# Nanobody variants against an HNH endonuclease domain-containing protein

The target is an HNH endonuclease domain-containing protein from Coprobacillaceae.

Target sequence: MQEGKIIDFYTGDILEQNDISLDHVIPWSFMYSDDIWNLVITSKSVNSKKSNSIPSEETIKKLEIRNKELLDILKEGNKYYQELKLAIKNDYVQKFYISYKL

Starting nanobody, numbered sequentially along the chain: QWQLVESGGGLVQAGGSLRLSCTASGFPLSYVNVAWYRQTAGNEREWVAFISYSGSTDYAKSVKGRFTISRDNAKNTVYLQMNSLKPEDTAVYYCATIMVGTVPPDEPAYWGQGTPVTVSS

Predicted complex (target, then binder):
């Protein structure tokens, strides 16, 4: 594994630089926001296949873990740190997932 | 609290084998990528092996064919089977979670405490 590679959120595999795309785990059509706690990097093909489907509970758990790992690496001066910290504290991933499924 | 704990290190003669374990508590390892690193005194940690949560594996050139990384999700544990050990494999071995789906890129997030391995000639 080479340092500095971006890894696909859904597959766990290394991404090619020209195949990178952003995805809202809980779809943008529901959230109407681009908050980092709900954004992941994936391939263009995986992003297209996902579309607006309901994320699995496994996917949601992976997102919760990713958010905690990311917060631990970010420093308090990072512009996303407070947003991410608040989202984790208030369990936004689960709260919005439950709302989306209703 | 989320923790990783390595075990299985020890003293072994050249040509021997050891199996290291990396057990997580507080979160399921099945949802993360895991890598093994090793460190000798005065040097930076060196990547050894990688396993994705889909089961894909990769190895450093120096260990390929001798080391095997695997996972047992029921035991929440990742293993490093080290065969045909050489004196240059002597190091403290660490497991770490590897972040996915974000920038910064493939950076270790959570580390274990390390387990020492000594390979005598």
């Amino acid at each position: 594994m080479q340092e500095g590679k971006i890894i696909d959120f859904y597959t766990g595999d290394i991404l090619e630089q020209n195949d990178i795309s952003l995805d809202h785990v809980i779809p943008w059509s529901f959230m109407y926001s681009d908050d980092i706690w709900n954004l992941v990097i994936t391939s263009k093909s995986v992003n297209s296949k996902k579309s607006n489907s309901i994320p699995s509970e496994e996917t949601i758990k992976k997102l919760e873990i990713r958010n905690k790992e990311l917060l631990d690496i970010l420093k308090e001066g990072n512009k996303y740190y407070q947003e991410l910290k608040l989202a984790i504290k208030n369990d936004y991933v689960q709260k919005f997932y439950i709302s989306y499924k209703l | 609290q989320w923790q990783l704990v390595e075990s299985g290190g020890g003293l072994v003669q050249a040509g021997g084998s050891l199996r290291l374990s990396c057990t997580a508590s507080g979160f399921p390892l099945s949802y993360v990528n895991v890598a093994w690193y090793r460190q000798t005194a005065g040097n930076e940690r060196e990547w050894v092996a990688f396993i994705s949560y889909s089961g894909s594996t990769d190895y450093a050139k120096s260990v390929k064919g001798r080391f095997t990384i695997s996972r047992d999700n029921a035991k929440n544990t990742v293993y490093l089977q080290m065969n045909s050990l050489k004196p240059e494999d002597t190091a403290v071995y660490y497991c770490a979670t590897i972040m996915v789906g974000t920038v910064p890129p493939d950076e270790p997030a959570y580390w274990g405490q390390g387990t020492p391995v000594t390979v005598s000639s």

All structures and outcomes here are computed, and none comes from a measurement.

## CDR3 and its neighbouring loops

Q: The binder's CDR3 residue P104 rests against target I73. Is predicted binding preserved, improved or reduced following P104V?

A: Preserved, and the starting design remains the running best. Valine also touches I73, which suggests that either small nonpolar side chain serves here.

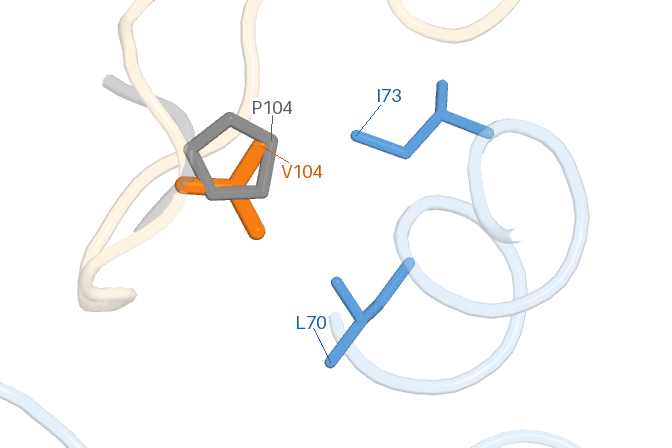
P104V beside target L70 and I73, with the old side chain gray, the new one orange and target residues blue. Here and below, any dashes link polar atoms that lie close in one sampled model; the text goes by what most predictions agree on, which may be fewer bonds.

Q: M99 in CDR3 lies against the target's helical residues E69, L70 and I73. How would you describe the impact of M99L?

A: Strongly positive, by prediction, and this variant becomes the running best. Leucine keeps those contacts and adds target R66, while binder T102 gains target L70. Its branched, less flexible side chain may fit the helix more snugly.

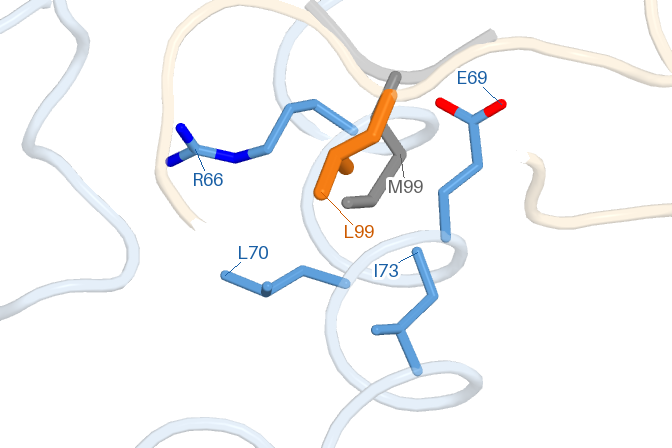
M99L with target R66, E69, L70 and I73.

Q: Y53 in CDR2 hydrogen-bonds to the target's F9 backbone and touches T11, G12 and K62. D106 in CDR3 meets target E3 and I7 and bonds to the G4 backbone. What happens with Y53T plus D106T?

A: Predicted binding deteriorates, so neither is kept. T53 only grazes the target, while T106 shifts to target M1 and the K5 backbone. Losing the aromatic ring may matter, though either substitution could contribute.

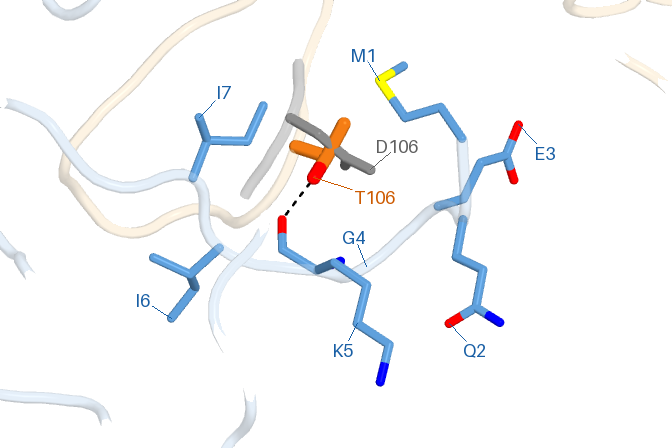
D106T with the target stretch from M1 to I7.

Q: Y31 in CDR1 contacts target E58, K61, K62 and I65, and binder L99 covers target R66, E69, L70 and I73. What is your call on Y31T with L99Y: keep, cut or indifferent?

A: Cut; expected binding is far worse, and no reliable complex emerges. Threonine may cover too little of the helix, or tyrosine may crowd it.

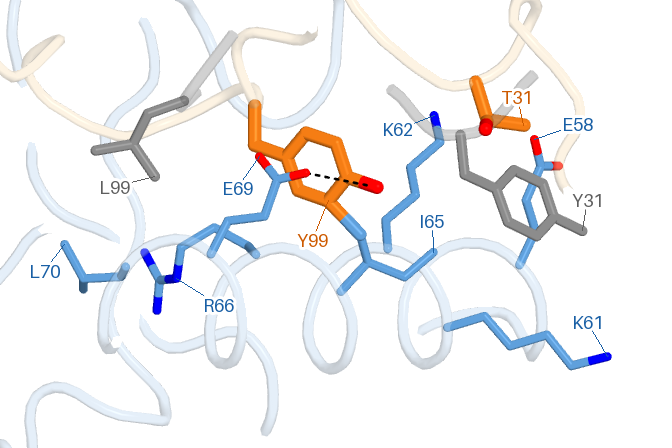
Y31T and L99Y along target E58, K62, I65, R66, E69 and L70.

Q: The backbone of G101 in CDR3 hydrogen-bonds to target R66 and to the backbones of I7 and I41. Does G101A preserve, improve or reduce binding?

A: Predicted binding is greatly reduced, with no dependable binding mode. Glycine probably allows a close approach or backbone shape that even a methyl group disturbs.

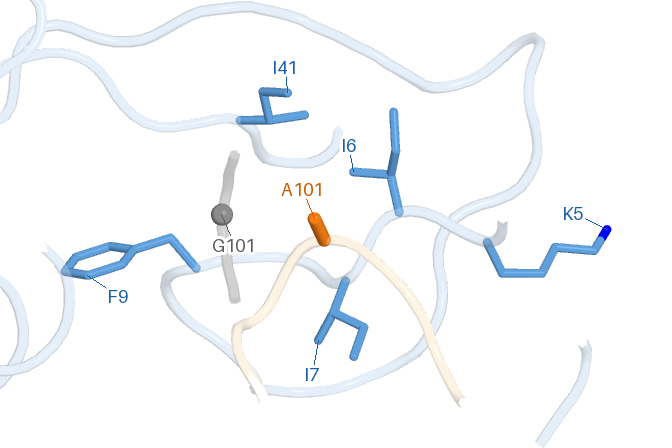
G101A laid onto the earlier design's pose, near target I7, F9 and I41.

## CDR2 and the flanks of the interface

Q: D58 in CDR2 hydrogen-bonds to the backbone of target M1. What is the impact of D58M?

A: Positive in the model, so M58 joins L99 in the running best. Methionine lies against target I14, and framework Y37 now bonds to the target's M1 backbone. The binder plausibly benefits by adding a nonpolar contact while M1 still has a partner.

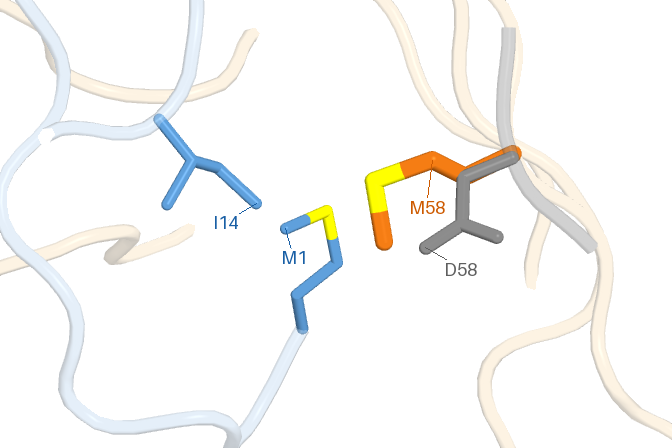
D58M with target M1 and I14.

Q: Binder Y53 still bonds to the target's F9 backbone and touches T11, G12 and K62. What happens when the binder carries Y53T alone?

A: Modelled binding deteriorates sharply. Threonine bonds to the target's T11 backbone, but the tyrosine's contacts go, as does a bond from binder S52 to target D13. It seems too short to span this site.

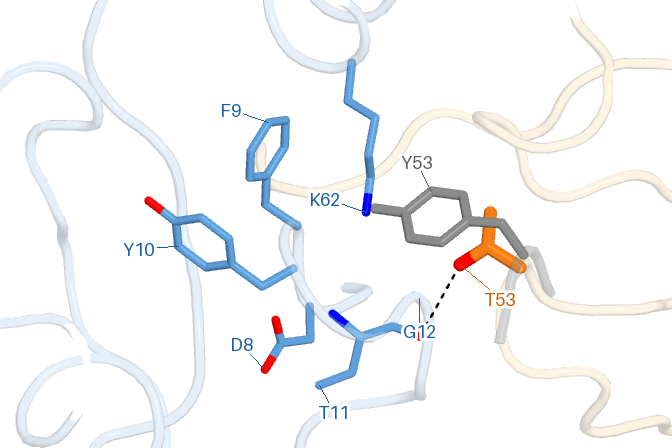
Y53T with target F9, T11, G12 and K62.

Q: Binder M58 touches target I14. Y110 in CDR3 lies against target K68, E69 and D72 and bonds to the K68 backbone. Keep, cut or indifferent on M58K with Y110Q?

A: Keep; predicted binding improves, and both enter the running best. K58 forms a salt bridge with target E3, and Q110 hydrogen-bonds to target E69. Both appear to suit their acidic partners, but neither can be credited separately.

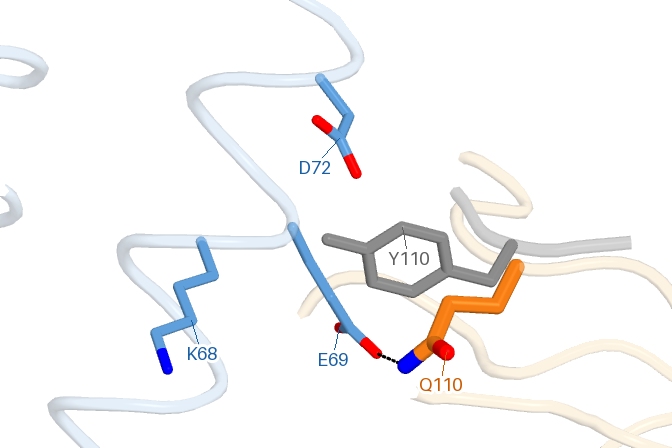
Y110Q with target K68, E69 and D72.

Q: F27 in CDR1 just brushes target I65, while F50 in CDR2 rests on target M1 and I7. Is binding preserved, improved or reduced following F27Y and F50W?

A: Much reduced, by prediction. Y27 has no consistent contact, and W50 meets target I14 instead of M1 and I7. The larger ring may not fit the original site, although Y27 could share the blame.

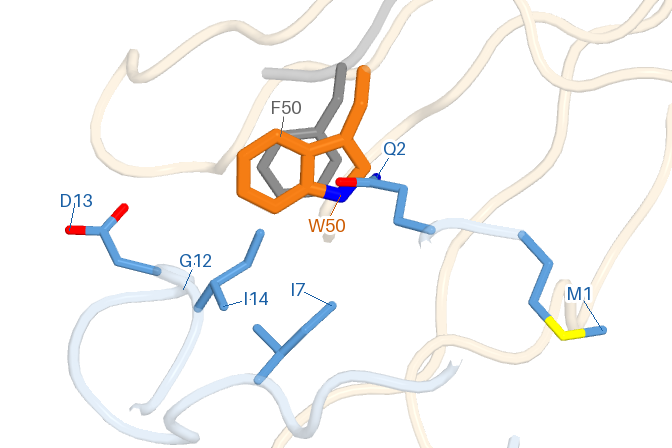
F50W among target M1, I7 and I14.

## Around the target loop at F9

Q: V100 in CDR3 contacts target I7 and F9, and binder Y53 links the target's F9 backbone with T11, G12 and K62. How would you describe the impact of Y53S with V100Y?

A: Very negative in the prediction, which cannot place the binder with confidence. Removing one ring may leave a gap, while adding another may cause crowding.

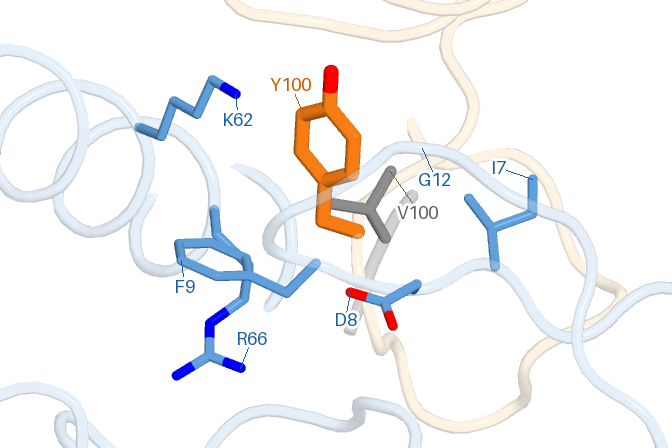
V100Y near target I7, F9, K62 and R66.

Q: What happens when Y53P replaces the binder tyrosine that engages target F9, T11, G12 and K62?

A: Expected binding falls steeply, leaving no convincing complex. Proline lacks tyrosine's reach and hydroxyl group, and its constrained backbone may also distort CDR2.

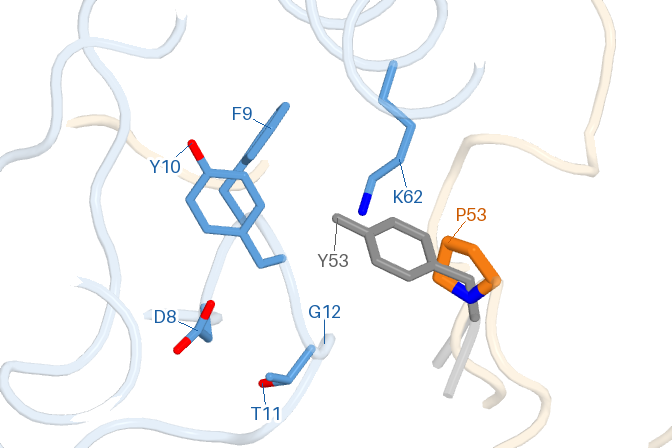
Y53P beside target D8 to G12 and K62.

Q: Y53D puts an acid in place of that same ring, beside target F9 and K62. Keep, cut or indifferent?

A: Cut; computed binding is far worse, with no trustworthy arrangement. Aspartate can pair with lysine in principle, but charge apparently cannot replace the ring here.

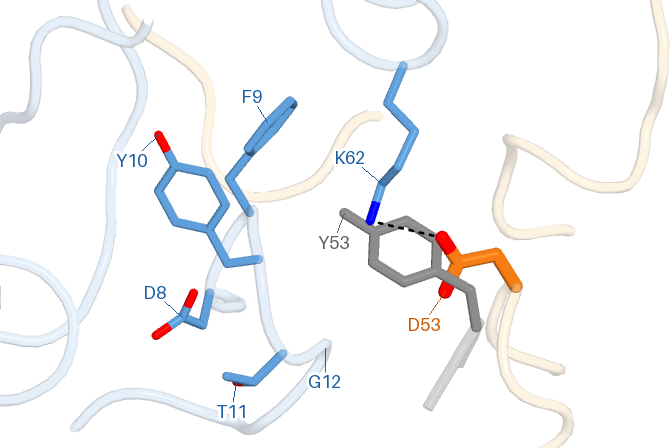
Y53D with target F9, T11, G12 and K62.

Q: Binder G101 holds target I7, I41 and R66 through its backbone. Is binding preserved, improved or reduced following G101E?

A: Severely reduced in the model, and the binder's position is uncertain. Despite the nearby arginine, glutamate fares like alanine, suggesting little room for a side chain.

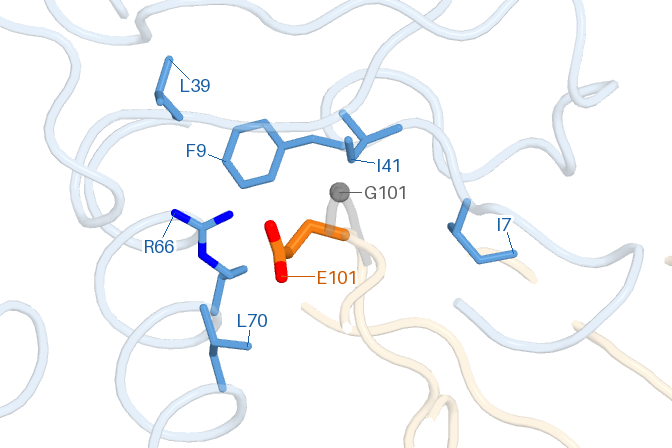
G101E among target I7, F9, L39, I41, R66 and L70.

Q: Binder V100 sits against target I7 and F9. What is the impact of V100I?

A: Strongly negative, by prediction, with no reliable docking. Isoleucine keeps the branched, nonpolar chemistry and adds just one carbon, so the space is probably tight.

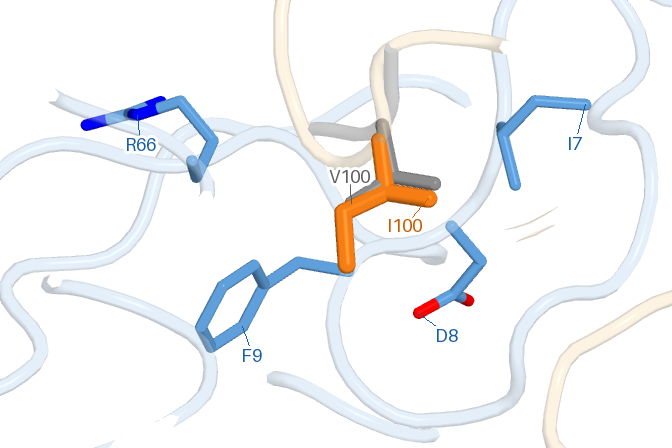
V100I with target I7, D8, F9 and R66.

Q: In CDR3, G101 bonds to target I7, I41 and R66, and binder A109 touches target E69. What happens with G101M and A109K together?

A: Predicted binding deteriorates greatly, and no clear binding mode remains. The single substitutions at G101 suggest that losing glycine is explanation enough, leaving the effect of A109K unknown.

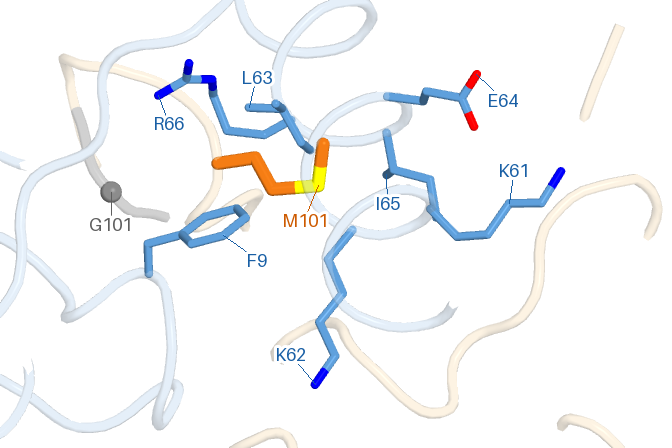
G101M laid onto the earlier design's pose, near target F9 and K61 to R66.

## Along the target's N-terminal stretch

Q: T102 in CDR3 touches target R66 and L70. Binder D106 meets target M1, G4 and I7 and bonds to the backbones of Q2, E3 and G4. What is your call on T102V with D106E?

A: Cut; modelled binding is much worse. V102 keeps both partners, whereas E106 loses those bonds, settling against target K5 and I7 with a backbone bond to K5. Glutamate's extra length is a plausible cause, though it is not tested alone.

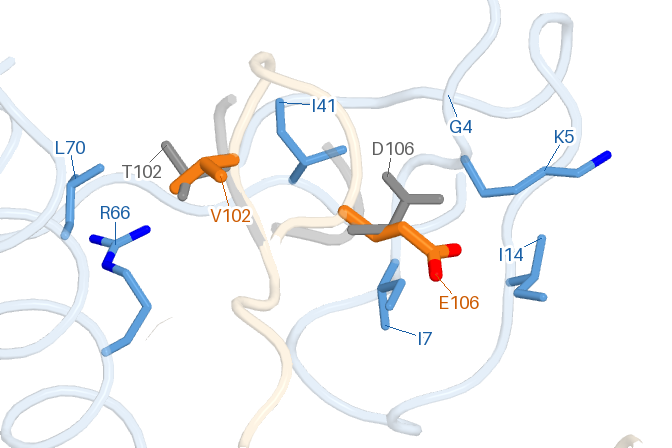
D106E and T102V with target G4, K5, I7, R66 and L70.

Q: S54 in CDR2 hydrogen-bonds to target D13 and the T11 backbone. Does S54D preserve, improve or reduce binding?

A: Expected binding is heavily reduced, without a credible complex. Aspartate lacks serine's hydrogen-bond donor and probably repels target D13.

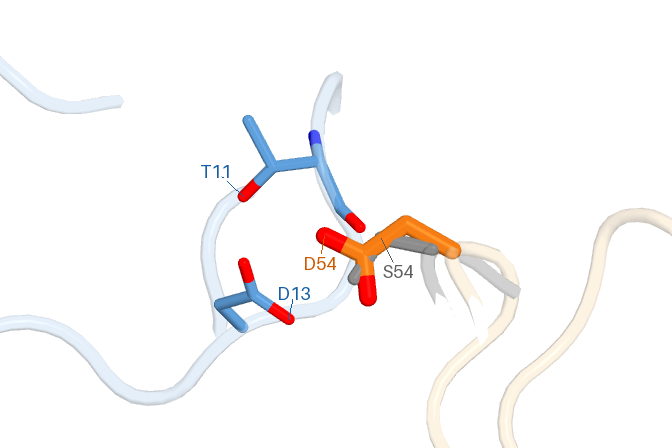
S54D laid onto the earlier design's pose, beside target T11 and D13.

Q: Binder K58 pairs with target E3, and P105 in CDR3 lies along target G4, K5 and I6. How would you describe the impact of K58D with P105L?

A: Very negative, as computed. D58 has no stable partner, and L105 contacts target I73 instead. Charge reversal and the loss of proline's rigidity may both contribute.

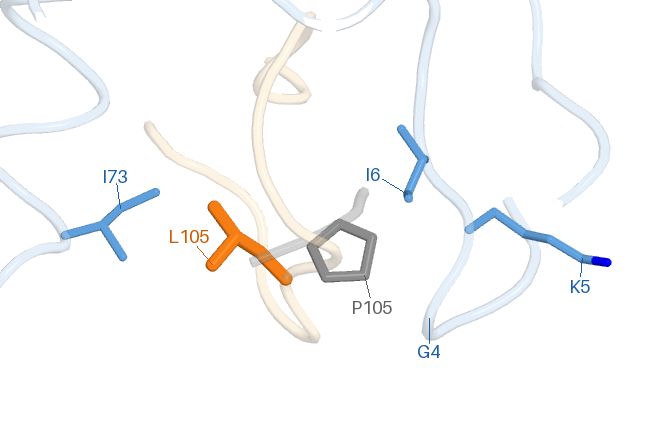
P105L with target G4, K5, I6 and I73.

Q: I98 in CDR3 touches target I7. What happens when the binder carries I98L?

A: Predicted binding drops sharply, and the binder has no well-defined placement. That contact alone does not explain so large an effect; the different branching may alter the loop's shape.

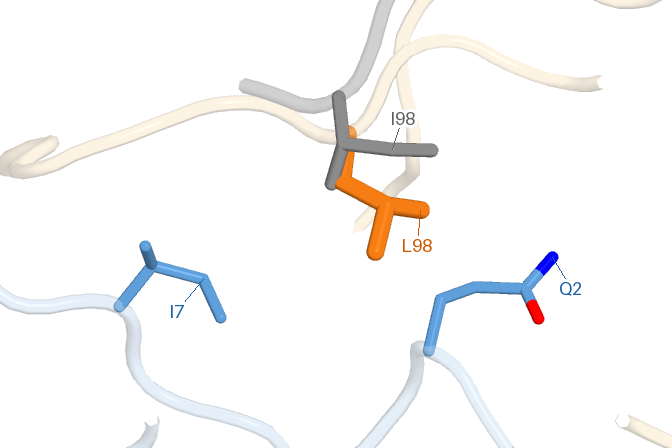
I98L with target Q2 and I7.

## The whole interface

The best design overall carries D58K, M99L and Y110Q. It is predicted to bind far better than the start, with a confidently modelled interface.

Final sequence: QWQLVESGGGLVQAGGSLRLSCTASGFPLSYVNVAWYRQTAGNEREWVAFISYSGSTKYAKSVKGRFTISRDNAKNTVYLQMNSLKPEDTAVYYCATILVGTVPPDEPAQWGQGTPVTVSS

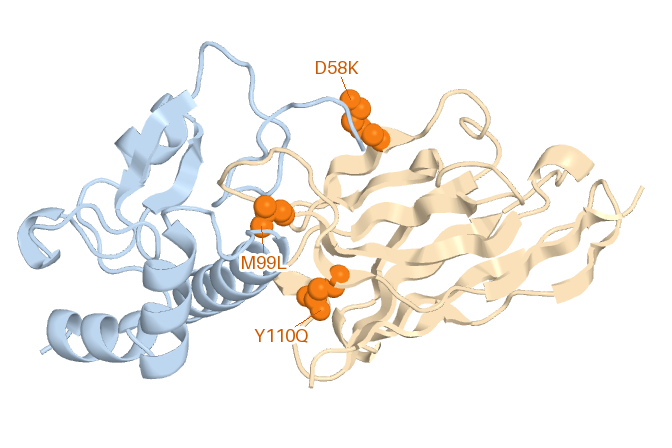
The final complex, with the target pale blue, the binder pale orange and side chains that differ from the start as orange spheres.

The predictions favor a closely fitted CDR3: leucine at 99 against the target helix, isoleucine at 98 and valine at 100 beside target I7, and glycine at 101 for backbone hydrogen bonds. In CDR2 they favor tyrosine at 53 and a small hydrogen-bond donor, serine, at 54. Evidence from paired substitutions, which is less specific, supports binder K58 and Q110 opposite target acids, and retaining binder F50, P105 and D106 along the target's N-terminal stretch.

They argue against any side chain at binder position 101, smaller residues at 53 and an acid at 54. Even conservative substitutions such as I98L and V100I are best avoided, since each carries a large predicted cost.